# A minibinder on the strand and helix of HypA

The starting design was a 63-residue minibinder modelled against two neighbouring surfaces, a strand and a helix, of hydrogenase maturation factor HypA from an unclassified Bacteroidota. All structures and binding changes described here were computed, not measured.

Target: MHELSIVTNILDTIEENAISHNATIVHEIELEVGELAGVEFDALEFAMEHAPKSELLKNVKFNILKVKPIAKCQICQFEFETSEYASDCPKCKSFKTEIIKGNELKIKSFKMD

Starting binder: GRYIAEFVDDFEELLEETEVIGEKYDEENGLYEIPLIDKNGEPFYAYSHDPDDPNSWWVLRPQ

The two are predicted to dock like this:
Amino acid sequence: MHELSIVTNILDTIEENAISHNATIVHEIELEVGELAGVEFDALEFAMEHAPKSELLKNVKFNILKVKPIAKCQICQFEFETSEYASDCPKCKSFKTEIIKGNELKIKSFKMD
Amino acid sequence: GRYIAEFVDDFEELLEETEVIGEKYDEENGLYEIPLIDKNGEPFYAYSHDPDDPNSWWVLRPQ
């Protein structure tokens, strides 16, 4: 997926929701973006600056909350930071681990008038 | 007024932590509204354009 398409979809979602509440301007969008979400952060920021914006969104500020990857062992329940999707539990060595944080890309909130 | 729209991370958890006191479909805006009561007895609303999608819900809070 291209980062510009991601930003465009976010802006469309925000605009639809803001219009439903008769907003005249959106000031700020807060995103949660995991380090394992499959996006390049510099490309995302470039897309945020250059994506086409309606009058409602023309001066919007993006705040990105980067989320570090955390895995949880399904055998011993140990939680540990990881840099990859598949990693063994450092405590019990089980390969049965699951990412519980750090793979999200979602809109957390936005501020409007 | 100034508002923060917050997307709901876990809609089932929201429903478990609140009391649903109705629902309304705003046909003009295509918007579902669910009035809720929080743990302190205060009313608020959750909104969605696609109520069957649990990731589609948001709440408004005054800033």

The binder's first strand paired with the target's C-terminal strand, with backbone hydrogen bonds from binder Tyr3, Ala5 and Phe7 to target Met112, Phe110 and Lys108. Salt bridges flanked the pairing, joining binder Arg2 to target Asp113 and binder Asp9 to target Lys106. Binder Leu31, Tyr47, His49, Trp58 and Leu60 covered the target's helix around Glu16, Asn17, Ser20 and His21.

Each variant was compared with the reference, the best design up to that point. All mutations were in the binder.

## The helix face and the pairing strand

The first variant combined Y47F and H49L. Tyr47, on the fourth strand, had rested against target His21, while His49, in a loop, had touched Glu16 and hydrogen-bonded to Ser20. Predicted affinity increased greatly, and this became the reference. Both new side chains reached target Asn17, and binder Trp58 moved its hydrogen bond from His21 to Asn17. Less polar side chains may have covered the helix better, though neither mutation was tested alone.

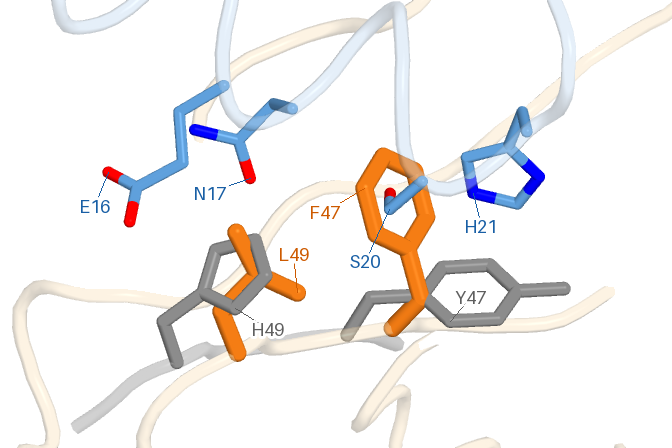
H49L and Y47F beside target Glu16, Asn17, Ser20 and His21, with old side chains gray, new ones orange and target residues blue. Throughout, dashed lines are the polar contacts of just the one model drawn; the text counts only contacts that most of the models share.

Next came F7H, where Phe7 had held a backbone hydrogen bond to target Lys108. The computed outcome was essentially no change, so the reference stayed. His7 kept the bond, which requires no particular side chain.

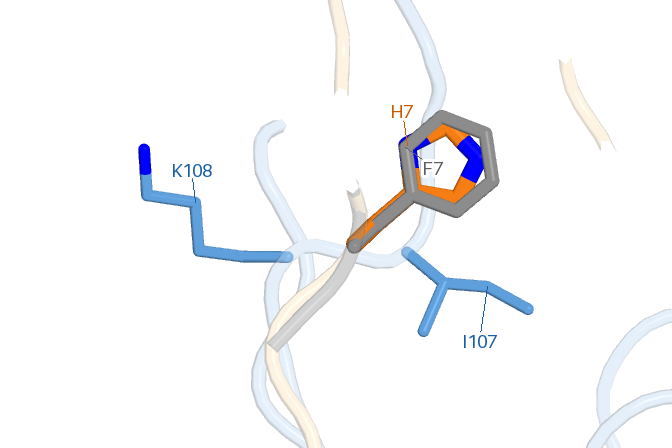
F7H beside target Ile107 and Lys108.

E6D and Y45R were made together. Glu6 had only grazed target Lys108 and Ser109, and Tyr45, on the fourth strand, had leaned on His21. This form was predicted to grip far less tightly and was dropped. Asp6 still made little contact, Arg45 had no lasting partner, and binder Phe47 lost Asn17. Aspartate's poor fit to strands or the disturbed helix packing could have been responsible.

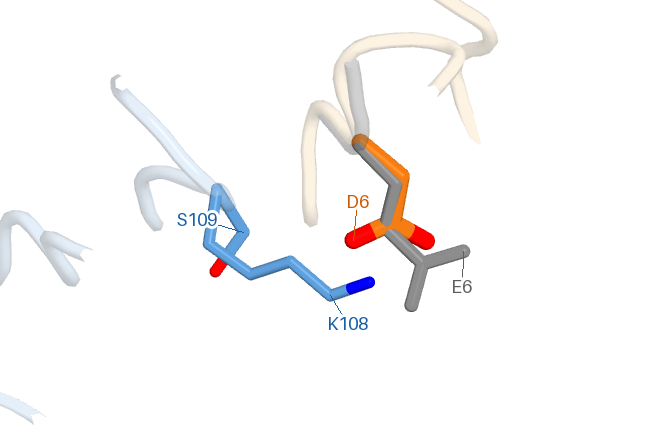
E6D beside target Lys108 and Ser109.

I4L and E6P both altered the pairing strand, where Ile4 had lain against target Ser109 and Lys111 and Glu6 had brushed Lys108 and Ser109. Predicted affinity fell sharply, and the variant was discarded. The binder could not be placed reliably, leaving no new contacts to read. Proline lacks a backbone NH and leucine favors strands less than isoleucine does, so the strand may have been distorted.

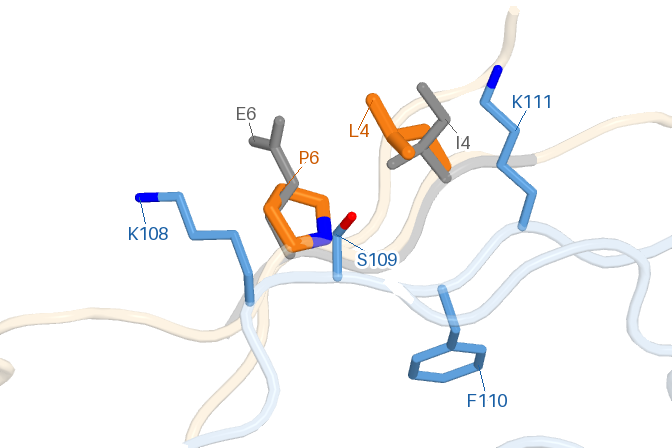
I4L and E6P beside target Lys108, Ser109, Phe110 and Lys111.

Another variant joined E6P with E12K and L49K. Glu6 lay at the margin of the contact, Glu12 in the binder's helix had no regular target partner, and Leu49 covered target Glu16 and Asn17. The computed result was a steep decline, and nothing was kept. The binding position was again uncertain. Proline was the shared suspect, although the lysines may also have contributed.

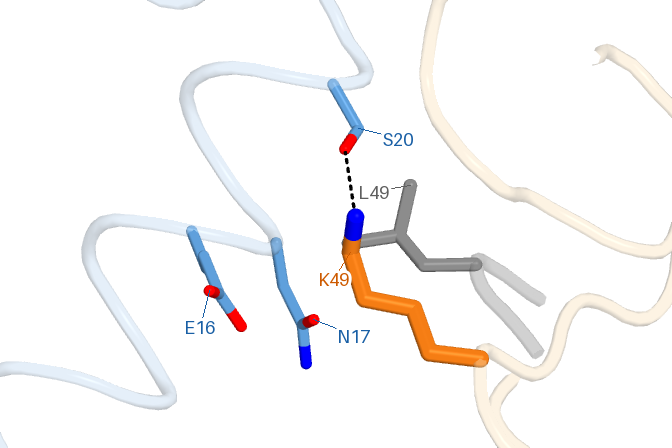
L49K beside target Glu16, Asn17 and Ser20.

## Around target His21 and the strand's end

F47T replaced a ring that had contacted target Asn17 and His21. This form was predicted to grip more tightly and became the reference. Thr47 both touched His21 and hydrogen-bonded to it. The gain belonged to this one mutation, probably because threonine is compact, suits a strand and offers a hydroxyl to the histidine.

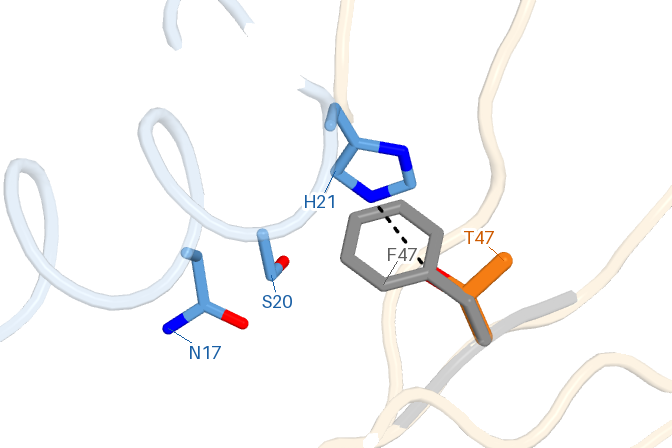
F47T beside target Asn17, Ser20 and His21.

R2P was paired with L31K. Arg2, in the N-terminal loop, had hydrogen-bonded to target His27 and formed a salt bridge with Asp113; Leu31, on the third strand, had touched Ser20 and His21. Predicted affinity was roughly maintained, and the reference stood. Pro2 met target Lys111 and Lys31 bonded to the backbone of Ser20, while binder Thr47 lost His21. Gains and losses may have cancelled.

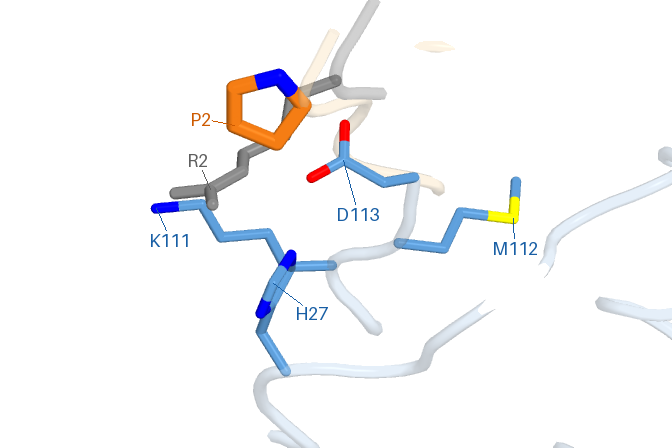
R2P beside target His27, Lys111, Met112 and Asp113.

A5F and L49R enlarged two interface residues. Ala5 had sat against target Phe110, and Leu49 against Glu16, Asn17 and Ser20. The modelled outcome was a large decline, so both were left behind. Phe5 additionally reached target His21 and Met112, and Arg49 formed a salt bridge with Glu16 and a hydrogen bond with Ser20. However, position 49 lost Asn17, and binder Thr47 lost its bond to His21. Crowding or the cost of burying a charge may have outweighed the added contacts.

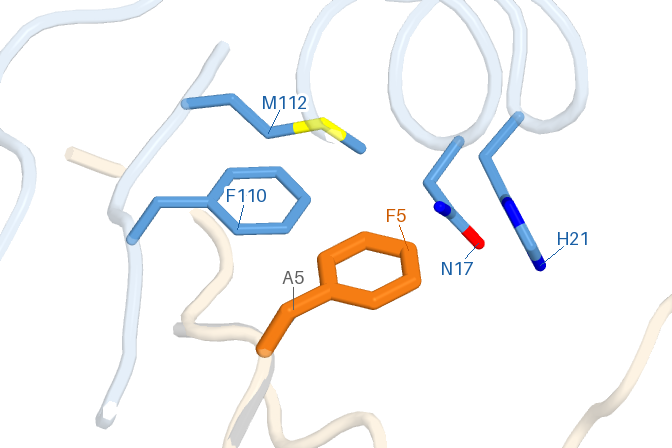
A5F beside target Asn17, His21, Phe110 and Met112.

## Along the target's helix

N29Y accompanied L31K. Asn29, in a loop, had touched target Ser20, and Leu31 had touched Ser20 and His21. This form was expected to grip about as tightly and was not adopted. Tyr29 extended to target Ile19 and hydrogen-bonded to Asn22, while Lys31 bonded to His21 and the Ser20 backbone. Binder Leu49 lost Ser20, but the contacts did not clearly explain why the additions brought no benefit.

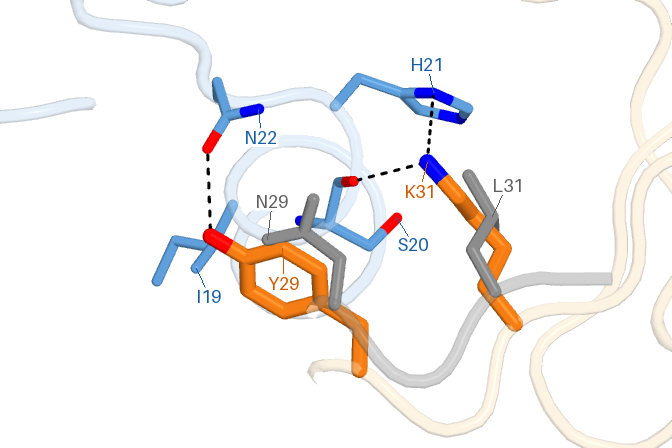
N29Y and L31K beside target Ile19, Ser20, His21 and Asn22.

E23Y and N40D, at positions with no persistent target contact, came with T47Y, which replaced the threonine bonded to target His21. Predicted affinity decreased greatly, and the reference was retained. Tyr47 touched His21 without a hydrogen bond, binder Trp58 switched its bond from Asn17 back to His21, and the other two positions stayed out of contact. This fitted a preference for a small residue at 47, without isolating it.

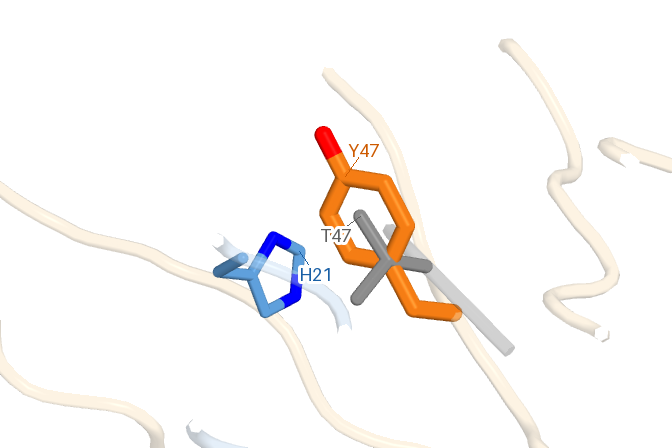
T47Y beside target His21.

I4L, E6D and L49Y were then combined. Ile4 had contacted target Ser109 and Lys111, Glu6 had skimmed Lys108 and Ser109, and Leu49 had covered Glu16, Asn17 and Ser20. The computed outcome was a large decline, and the variant was set aside. No dependable binding position emerged. A weakened pairing strand and excess bulk against the helix were both plausible causes.

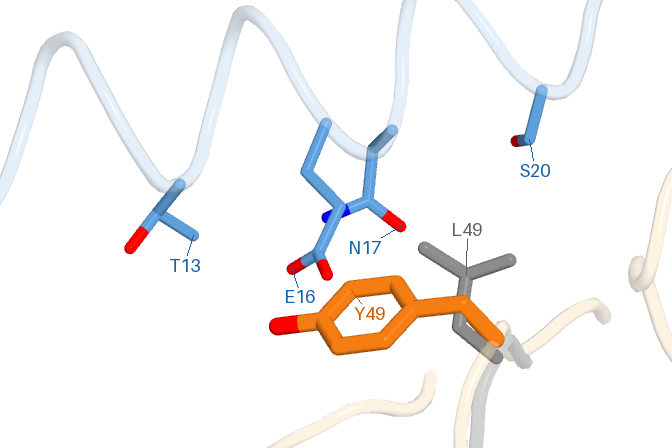
L49Y, with the variant laid onto the reference's pose, beside target Thr13, Glu16, Asn17 and Ser20.

## The binder's termini and the strand's flanks

Q63H changed the C-terminal residue, which had scarcely reached target Lys111. The predicted grip was about the same, and the mutation was not kept. His63 lay more fully against Lys111, but a contact from a probably mobile chain end may be worth little.

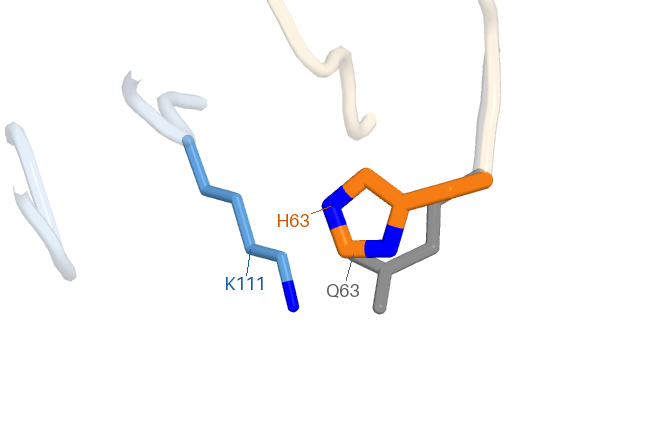
Q63H beside target Lys111.

F7H and Q63H were also tried together, replacing the phenylalanine backbone-bonded to target Lys108 and the glutamine near Lys111. Predicted affinity was maintained, leaving the reference in place. His7 preserved the backbone bond and His63 touched Lys111, much as each had alone.

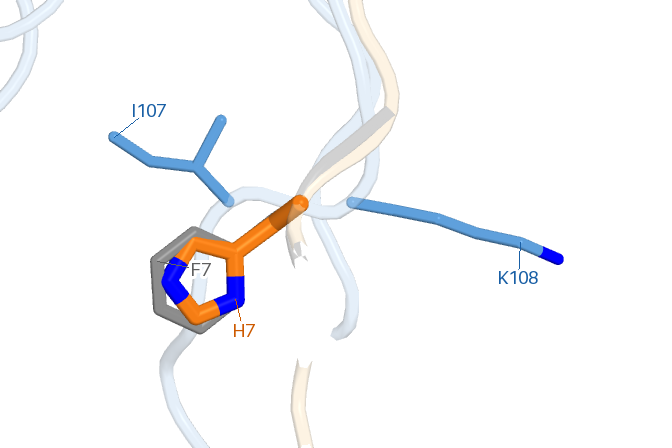
F7H beside target Ile107 and Lys108.

The next variant carried R2P, F7H and L31K. Arg2 had engaged target His27 and Asp113, Phe7 had paired with Lys108, and Leu31 had rested on Ser20 and His21. The computed outcome was an improvement, making this the reference. Pro2 only grazed the target, His7 kept its backbone bond, and Lys31 hydrogen-bonded to His21 and the Ser20 backbone. Binder Leu60 also gained target Met112. Neither F7H alone nor the other two together had helped, so the benefit seemed to depend on the combination, for reasons the contacts left unclear.

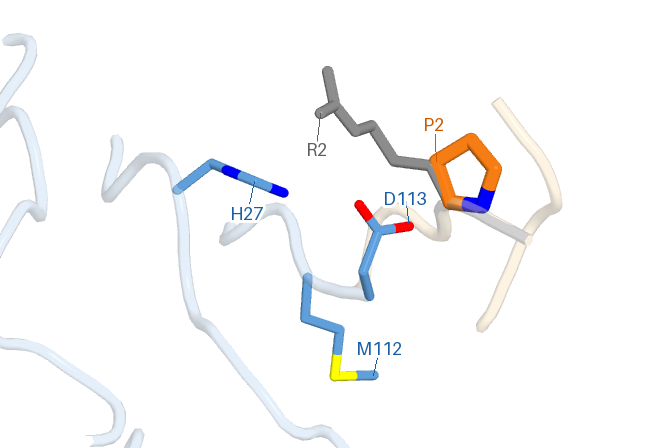
R2P beside target His27, Met112 and Asp113.

## The helix tip and the loop beyond it

N29Y was combined with P35E and Y45V. Asn29 had touched target Ser20, while Pro35 and Tyr45, both in strands, had no sustained target contact in this reference. This form was predicted to grip more tightly and became the reference. Tyr29 spread across target Ile19, Ser20 and Asn22 and hydrogen-bonded to Asn22; Glu35 and Val45 stayed clear of the target. Because N29Y had appeared earlier without a gain, the other mutations may have helped, perhaps by steadying the binder's sheet.

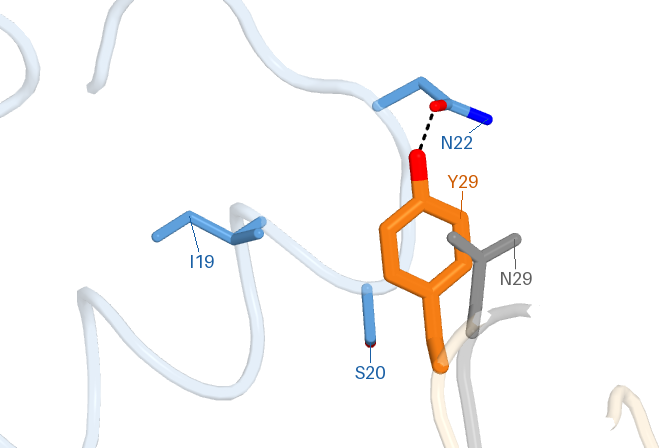
N29Y beside target Ile19, Ser20 and Asn22.

Y29N, K31L and L49H restored three starting residues. Tyr29 had covered target Ile19, Ser20 and Asn22, Lys31 had bonded to Ser20 and His21, and Leu49 had touched Glu16 and Asn17. Predicted affinity dropped sharply, and the reference held. Asn29 reached only Ser20, Leu31 made no hydrogen bonds to the target, and His49 gave up Asn17 while bonding to Ser20. The reduced hold on the helix probably accounted for the loss.

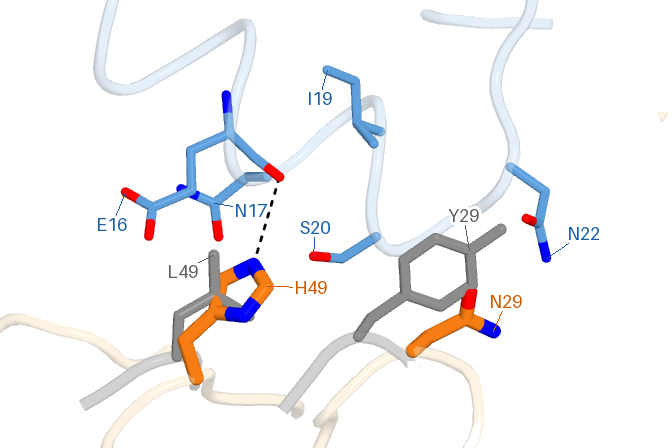
Y29N and L49H beside target Glu16, Asn17, Ile19, Ser20 and Asn22.

## The whole interface

The best design carried R2P, F7H, N29Y, L31K, P35E, Y45V, Y47T and H49L. Its interface was modelled with confidence, and it was predicted to bind far better than the start.

Final binder: GPYIAEHVDDFEELLEETEVIGEKYDEEYGKYEIELIDKNGEPFVATSLDPDDPNSWWVLRPQ

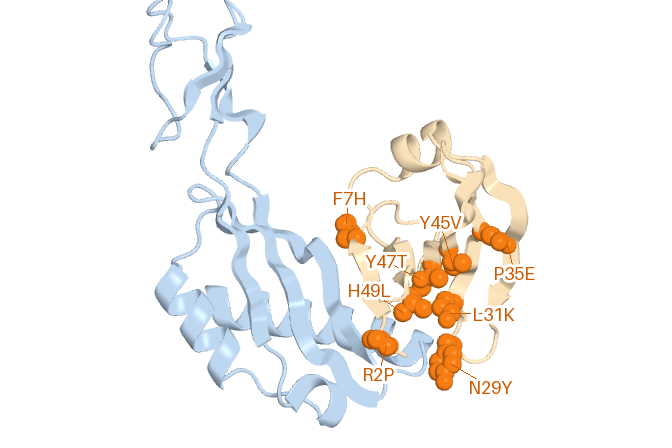
The final complex, with the target pale blue, the binder pale orange and side chains that differ from the start as orange spheres.

On the target's strand, the predictions favored intact backbone pairing from binder positions 3, 5 and 7 to Met112, Phe110 and Lys108. They supported keeping Ile4, a small Ala5 and Glu6, while position 7 accepted phenylalanine or histidine. Binder Asp9 retained its salt bridge to target Lys106, whereas the one from binder Arg2 was dispensable.

On the helix, they favored a compact threonine at binder position 47 beside target His21, and leucine at 49 over Glu16 and Asn17. Binder Trp58 bridged the target's helix and strand, and Leu60 backed onto His21. In combination with other changes, they favored a long hydrogen-bond donor, Lys31, for target Ser20 and His21, and a polar aromatic, Tyr29, for Ile19 and Asn22.

The predictions argued against leucine at binder position 4, proline or aspartate at 6, a large ring at 5 or 47, and charged or aromatic residues at 49, although most of that evidence came from combined mutations.